The binder covers a patch of the target where a helix end, a neighboring strand and the loop that follows it come together, offering an exposed aromatic ring, acidic and basic side chains, and a strand edge with free backbone groups. The target is a TIGR01459 family HAD-type hydrolase from Liberibacter, and the binder is an 87-residue minibinder. All structures and outcomes here are computed predictions; no binding has been measured.

Target sequence: MTKEITSLRTILPYYDVILCDVWGVLHNGQKFLPGTIPALKEARENGLKVILFTNSPRPSASVISQIQSLGSSSQFWDDIITSGDLTHHLLVEESHNIFFIGPQRDYALLEKLNIKIVNEQHAETILCTGLYDDEKDKTEDYRMLLERFAHRHIPLICANPDIVANRGNKIIPCAGALALIYQQLNGIVKMIGKPHLPIYEMAFKKISSLCNSFNKKRILAIGDGMDTDIKGALQSGIDALYVSDGIHRHEYLFNDNIDAQMLQNFFTKKNLYPHWWIQQLI
Starting binder sequence: MKRYKGAAMLQLIDADEAYVYRVAAAVDEDAGTVTLRFTRGDDRKVAVIPLDVFRANGRPEVDGDLDVEYEVNGGELYRLNPNLVEA

Co-folded model of the target and the binder:
């Protein structure tokens, strides 16, 4: 039942708001994908509000800076929501001894949180934004540390539920991958971001503020993650546009091309049915 | 005069806890020094370090696990782990 479209333009009349994923949809971590910025600018020119909606554990300001550093100076969005923003919102009211697992680029979240970072032995909560070095580390390198925390019943806050993400042509592990290991170890995990309801509630609050009115049926989520972008949209009662040239591309290739029948079988296997699909956002 | 900005994790040597500060850095090529100004809420710290140490250990274009110890406010020794970009 998922309908293929040739461009975003063809479905703009049905919507007032776009919630658009960033990694794997707009850019690959190194450069923008062709046609994506023009497509979103056209949506705004047609009166739609565009909200960037990402599982990045970084605050909105940091994500904006990264987008600008990839070579875009023109603004093609109206607002942005990150898992980092929600993490900040959830943690601002409590003081915790935090054991941090994540790379230096995520220090912007820690600075914003203004929290105490402690050694393993003093930890009351783990805050995980990713691996320390996601270019070199393997997720299994963390198992012994996570086992020690699980034995002590230390909860883990996962600020990025994604399992993997694109960086150029590479697939790198994200905080979600460590969170899965922690769950296998019977550790307590709190996932912050898509597909979970709280980040959609934050999005709907922003939409109500931006648009003076609120109609879920006129909201379109765009993403390449079936278990995050599509699942979250469907669970929240909003329409979804699936970008097939993203993280799941290998699941439905025949002779190096996307096969429409294999793609429909993939939706059936996931029991998740986007309203629309497109190869790349154009 | 070159300037950098970002964040750094600071840990007093022998402490069990650390905090992340906002950082502004100003390079004085003539003096051969870098002034690092750290901010976290009402907490203010300053370090002046040799430029060659800064470039070797905390260069803004190198993102890594570099532990460098600096005197801060003229007395206390801190481990500094920076993430800076040109301002």
């Amino acid at each position: 039942m998922t309908k293929e479209i040739t461009s975003l333009r063809t479905i703009l009349p049905y919507y007032d708001v776009i919630l658009c994923d960033v990694w794997g949809v707009l850019h690959n971590g190194q450069k923008f994908l062709p046609g994506t910025i023009p497509a979103l600018k056209e949506a705004r020119e047609n009166g739609l509000k565009v909200i960037l909606f990402t599982n990045s554990p970084r605050p909105s300001a940091s994500v904006i800076s990264q987008i600008q550093s990839l070579g875009s100076s023109s603004q093609f969005w109206d607002d942005i929501i990150t898992s980092g923003d929600l993490t900040h919102h959830l943690l601002v009211e409590e003081s915790h001894n935090i054991f941090f697992i994540g790379p230096q680029r995520d220090y912007a979240l820690l600075e914003k949180l203004n929290i105490k970072i402690v050694n393993e032995q003093h930890a009351e909560t783990i805050l995980c934004t990713g691996l320390y070095d996601d270019e070199k580390d393997k997720t299994e390198d963390y198992r012994m540390l996570l086992e020690r925390f699980a034995h002590r019943h230390i909860p883990l806050i996962c600020a990025n539920p994604d399992i993997v993400a694109n960086r150029g042509n590479k697939i790198i592990p994200c905080a979600g991958a460590l969170a899965l290991i922690y769950q296998q170890l019977n550790g307590i995990v709190k996932m912050i971001g898509k597909p979970h309801l709280p980040i959609y509630e934050m999005a709907f609050k922003k939409i109500s503020s931006l648009c003076n009115s609120f109609n879920k049926k006129r909201i379109l989520a765009i993403g390449d993650g079936m278990d995050t972008d599509i699942k979250g949209a469907l669970q929240s009662g909003i329409d979804a546009l699936y970008v097939s040239d993203g993280i799941h591309r290998h699941e439905y290739l025949f002779n190096d091309n996307i096969d429409a029948q294999m793609l429909q079988n993939f939706f059936t296997k996931k029991n998740l049915y986007p309203h629309w699909w497109i190869q790349q956002l154009i | 005069m070159k300037r950098y900005k970002g964040a750094a994790m600071l840990q007093l040597i022998d402490a069990d806890e650390a905090y992340v500060y906002r950082v502004a850095a100003a390079v004085d090529e003539d003096a051969g020094t870098v002034t690092l100004r750290f901010t976290r809420g009402d907490d203010r710290k300053v370090a002046v370090i040799p430029l060659d140490v800064f470039r070797a250990n905390g260069r803004p274009e190198v993102d890594g696990d570099l532990d460098v110890e600096y005197e801060v406010n003229g007395g206390e020794l801190y481990r500094l782990n920076p993430n800076l970009v040109e301002a």

On the target, Tyr107, Leu110 and Glu111 lie in a helix, with Gln104 and Arg105 nearby. Lys116 and Ile117 belong to a strand, and Asn119 sits in the loop beyond. In the starting model, the binder's Ala7, Met9 and Val20 pack against Tyr107, while its Arg22 forms a salt bridge with Glu111. Binder Glu17 pairs with Lys116, and Tyr19 lies over Ile115 and Lys116. The backbones of Asp16 and Ala18 hydrogen-bond to those of Asn119 and Ile117. At the other end, Asn81 hydrogen-bonds to Gln104 and Tyr107. This starting design is the first baseline.

Mutant 1: D63E

This swap lengthens an acidic side chain in a binder loop. The mutant ranks level with the baseline, which stays in place. Asp63 has no steady contact with the target, whereas Glu63 reaches Arg105 and forms a salt bridge. The gain may be small because a charge pair at the surface gives up contact with water to form.

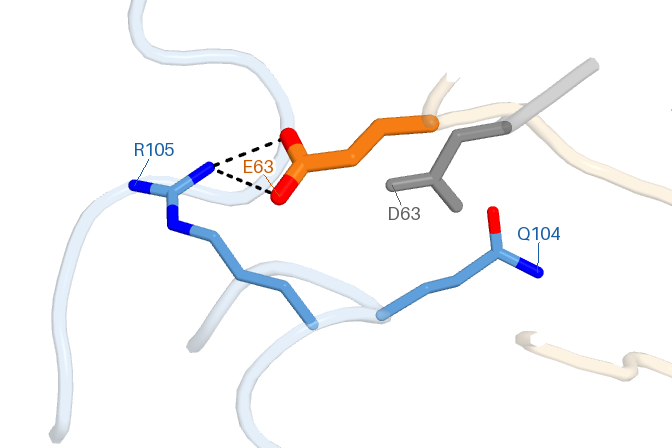
Close-up of D63E, with the old side chain in gray, the new one orange, and target residues Gln104 and Arg105 in blue. The close-ups each come from a single predicted structure, whose polar contacts are dashed; the text counts only contacts that most of the models share.

Mutant 2: L80I

Here one aliphatic residue replaces another of the same size on the last strand of the binder. The mutant is predicted to bind better than the baseline and becomes the new one. Neither Leu80 nor Ile80 touches the target steadily, and neighboring Asn81 even loses its hydrogen bond to Gln104. The contacts therefore don't explain the gain; a branched side chain that suits a strand is one possible reason.

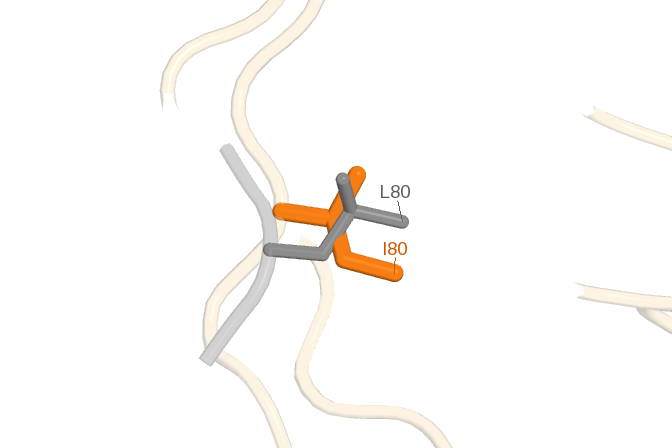
Close-up of L80I, where no target residue is near enough to be drawn.

Mutant 3: A7L

The swap puts a larger hydrophobic side chain on the first strand. It is predicted to weaken binding, so the baseline is unchanged. Ala7 packs only on Tyr107, while Leu7 also reaches Ala108 and Glu111, and binder Asp16 gains a hydrogen bond to His122. More contact comes with a lower rank, and nothing in the contact pattern says why.

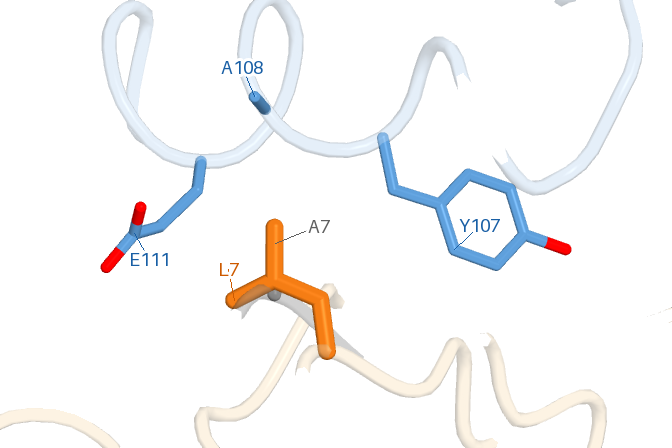
Close-up of A7L beside target residues Tyr107, Ala108 and Glu111.

Mutant 4: Q11F

A polar side chain on the first strand gives way to an aromatic one. By the model, the mutant is far less likely to bind than the baseline, which is kept. Neither Gln11 nor Phe11 holds a steady contact with the target. Hydrogen bonds even appear elsewhere, from Asp16 to His122 and from Asn81 to Gln104 and Tyr107. The contacts leave the large drop unexplained, though a bulky, greasy ring that finds no partner on the target is a plausible burden.

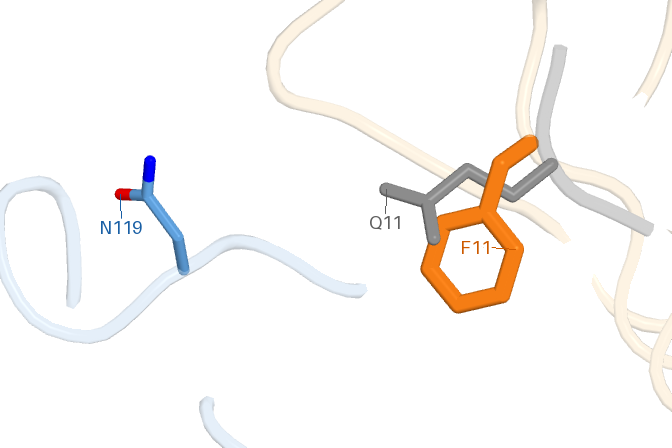
Close-up of Q11F, with target residue Asn119 drawn.

Mutant 5: P82A

Proline is exchanged for alanine on the last strand. The swap is predicted to stabilize the complex, and the mutant becomes the baseline. The backbone of residue 82 hydrogen-bonds to Gln104 before and after, while Val20 loses its packing on Tyr107. Since no contact is gained, the benefit may come from within the binder, where alanine fits a strand more easily than proline.

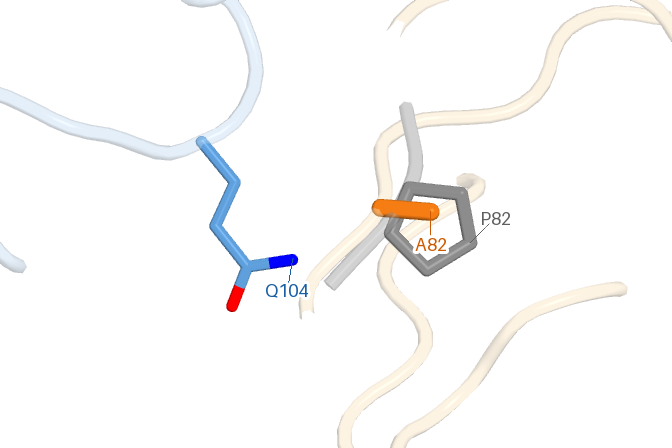
Close-up of P82A near target residue Gln104.

Mutant 6: Y19T

A large aromatic side chain on the second strand becomes a small polar one. The mutant ranks far lower than the baseline, which stands. Tyr19 packs on Lys116, and Thr19 has no steady contact at all. Glu17 also stops packing on Lys116, and Arg40 loses its hydrogen bond to Asn114. Threonine is probably too short to cover the long lysine side chain as the tyrosine ring does.

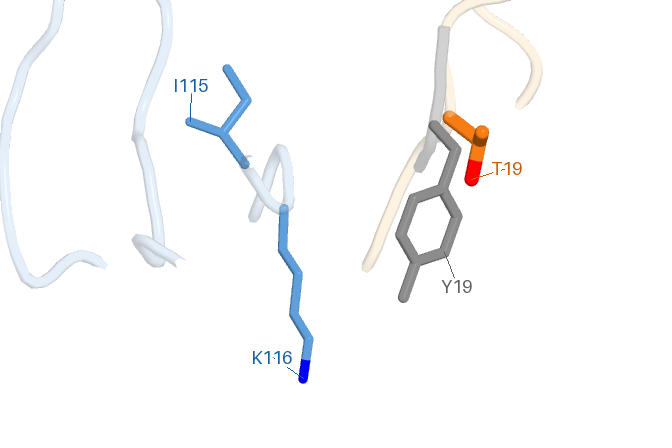
Close-up of Y19T with target residues Ile115 and Lys116.

Mutant 7: N81L

This swap replaces a polar side chain with a hydrophobic one of similar size. It is predicted to destabilize the complex severely, and the baseline remains. Asn81 packs on Tyr107, but the model cannot place the leucine mutant with confidence, so there are no new contacts to compare. Leucine cannot hydrogen-bond through its side chain, which may matter beside the polar groups of Gln104 and Tyr107.

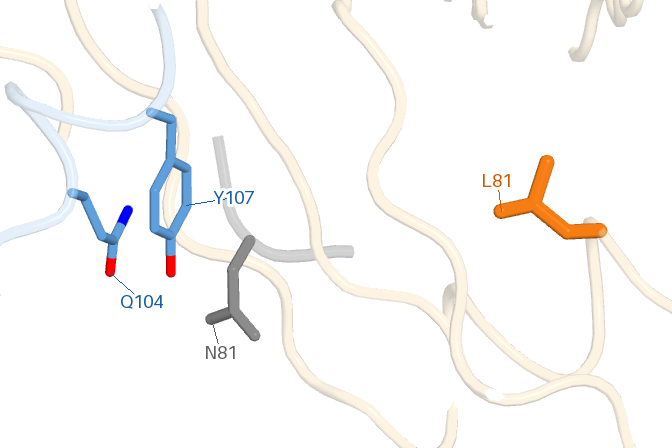
Close-up of N81L, laid onto the pose of the earlier design, with target residues Gln104 and Tyr107.

Mutant 8: A7L and N81R

Two swaps come together: the larger hydrophobic residue at position 7 and a long, positively charged one at 81. The double mutant is predicted to bind better than the baseline and replaces it. Leu7 packs on Tyr107, Ala108 and Glu111, and Arg81 spans Gln104 and Tyr107. Gln11 and the backbone of Ala15 gain hydrogen bonds to Asn119, as Asp16 does to His122. In exchange, Glu17 and Tyr19 stop packing on Lys116, and Arg40 loses its bond to Asn114. A7L ranked lower by itself on an earlier baseline, and N81R has not been modelled alone, so the credit cannot be divided.

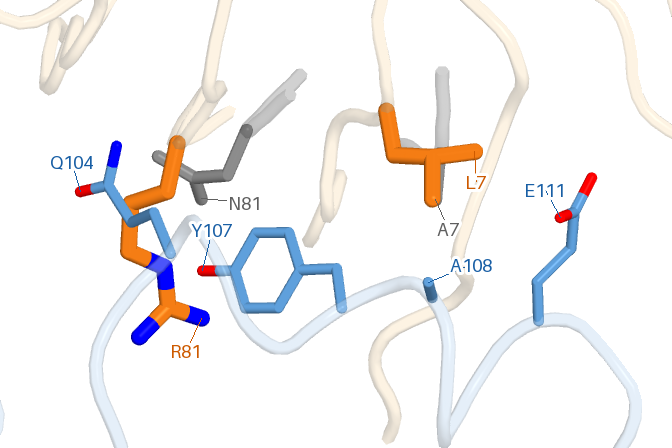
Close-up of A7L and N81R with target residues Gln104, Tyr107, Ala108 and Glu111.

Mutant 9: R22H

Arginine becomes the smaller histidine on the second strand. The rank hardly moves, and the baseline is retained. Arg22 packs on Glu111 and forms a salt bridge with it; His22 keeps a hydrogen bond to the same residue. Holding on to one polar link with the acid may be enough here.

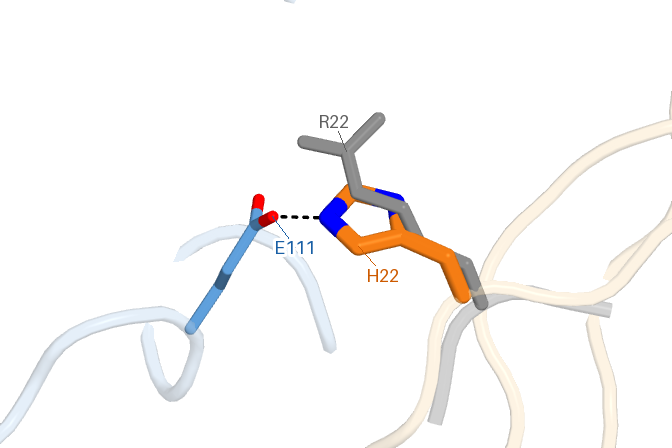
Close-up of R22H facing target residue Glu111.

Mutant 10: A8Q

A small side chain on the first strand is traded for a longer, polar one. The mutant is predicted to bind much worse, so the baseline stays. Ala8 only grazes Tyr107, and Gln8 makes no steady contact. Gln11 and the backbone of Ala15 lose their hydrogen bonds to Asn119, and Ala18 no longer packs on Ile117, although Glu17 packs on Lys116 again and Arg40 regains its bond to Asn114. The added bulk may disturb how this edge settles on the target.

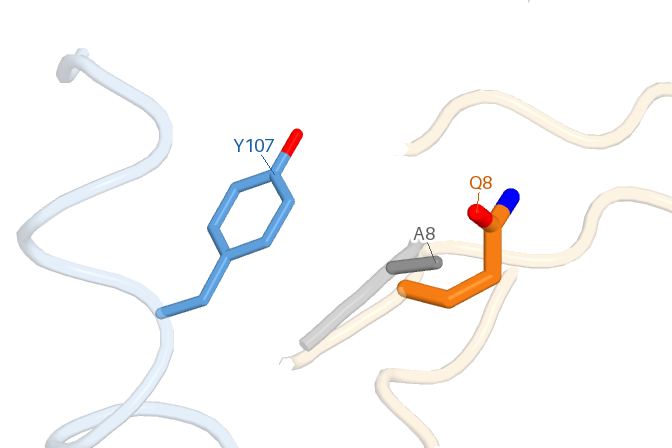
Close-up of A8Q near target residue Tyr107.

Mutant 11: R59D

The charge of a loop residue is reversed. The model sees no real difference in binding, and the baseline holds. Arg59 sits close to the target's Lys136, a like charge, whereas Asp59 has no steady contact. The backbone of Ala82 loses its hydrogen bond to Gln104, which might offset any relief from removing the repulsion.

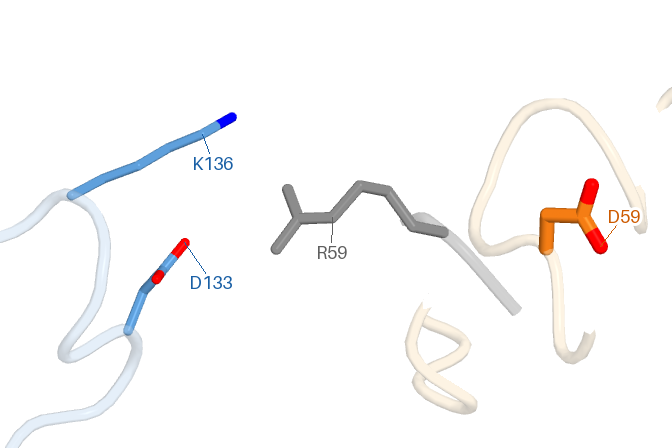
Close-up of R59D with target residues Asp133 and Lys136.

Mutant 12: A82I

Position 82 changes again, from alanine to a larger, branched residue. Predicted binding is essentially unchanged, and the baseline is kept. The backbone hydrogen bond to Gln104 is present with either residue. Because the side chain takes no part in that bond, its size may matter little.

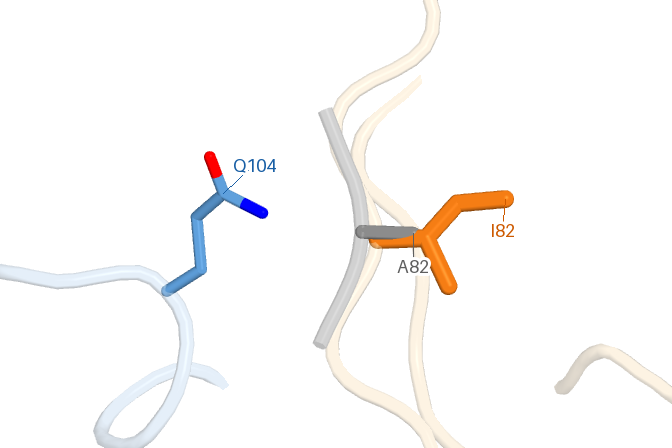
Close-up of A82I beside target residue Gln104.

Mutant 13: L66V

This swap trims a hydrophobic side chain on the fifth strand. The mutant ranks about equal to the baseline, which remains. The backbone of residue 66 hydrogen-bonds to Gln104 in both models, and Arg59 gains a salt bridge with Asp133. That extra pair brings no visible benefit.

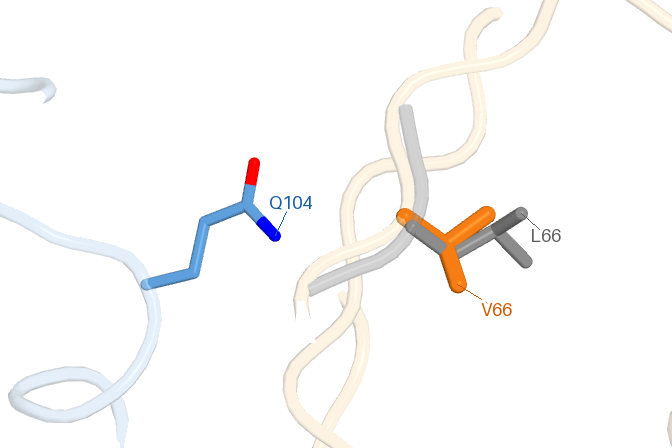
Close-up of L66V beside target residue Gln104.

Mutant 14: R81S

Arginine at position 81 gives way to a short polar residue. The complex is predicted to be about as stable as before, and the baseline does not change. Arg81 packs on Gln104 and Tyr107; Ser81 hydrogen-bonds to both and still packs on Tyr107. The backbones of Leu66 and Ala82 lose their bonds to Gln104. The new hydrogen bonds may make up for the lost reach and backbone links.

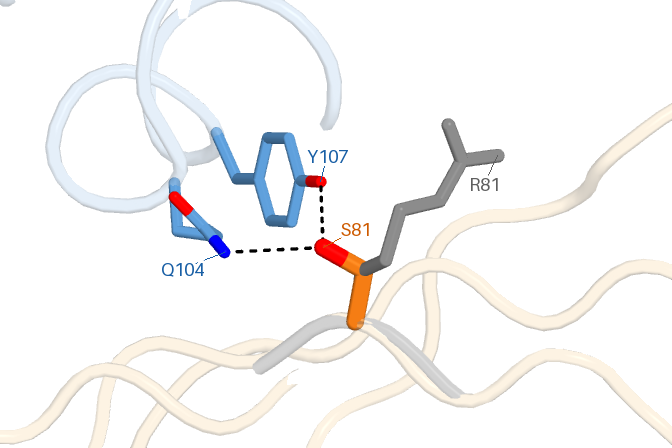
Close-up of R81S with target residues Gln104 and Tyr107.

Mutant 15: E17L

An acidic loop residue becomes hydrophobic. Predicted binding stays level, and the baseline is left as it is. Glu17 forms a salt bridge with Lys116, while Leu17 packs on the same residue. Lysine has a long aliphatic stretch below its charge, so it can plausibly accept either partner.

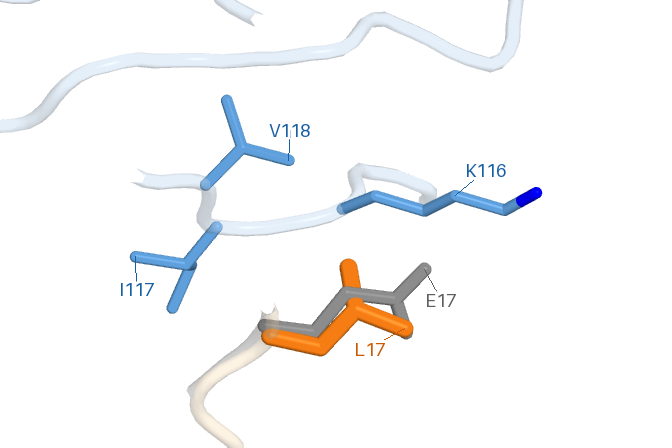
Close-up of E17L with target residues Lys116, Ile117 and Val118.

The best design overall is the double mutant, A7L with N81R, which also carries L80I and P82A. It is predicted to bind far better than the starting design, and its interface is modelled with confidence.

Final binder sequence: MKRYKGLAMLQLIDADEAYVYRVAAAVDEDAGTVTLRFTRGDDRKVAVIPLDVFRANGRPEVDGDLDVEYEVNGGELYRIRANLVEA

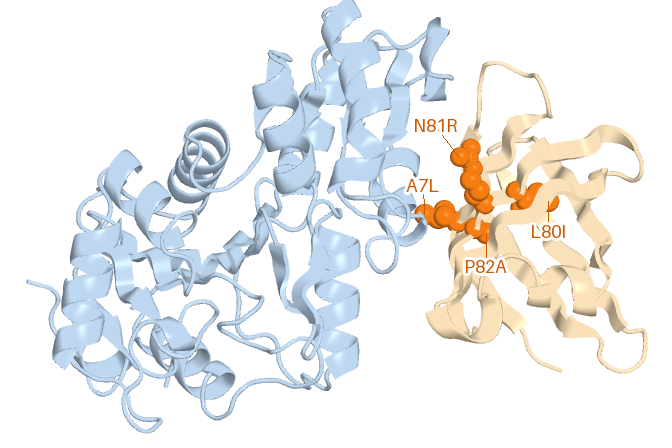
The whole final complex, with the target pale blue, the binder pale orange, and the side chains that differ from the start shown as orange spheres.

What this target wants from a binder

The predictions favor a binder that meets the Tyr107 helix and the strand edge together. Position 81, facing Gln104 and Tyr107, calls for a polar side chain: arginine and serine rank alike, and leucine fares far worse. Position 19 favors a broad aromatic residue over a short polar one, even though its contact with Lys116 is not steady in every model. Position 8 is best kept small, and position 11 polar, not aromatic.

Position 22 needs a partner for Glu111, and arginine or histidine will do. Position 17 tolerates either charge or grease against Lys116. On the last strand, isoleucine is preferred to leucine at 80, and alanine to proline at 82, where isoleucine does as well as alanine. Leucine at 7 remains uncertain, since it ranks lower alone and higher only alongside N81R.

Swaps at 59, 63 and 66 change little, even when they add a salt bridge or remove a repulsion. A longer list of contacts is therefore a poor guide by itself. The predictions warn most clearly against bulk at 8, an aromatic ring at 11, loss of the ring at 19 and a greasy side chain at 81.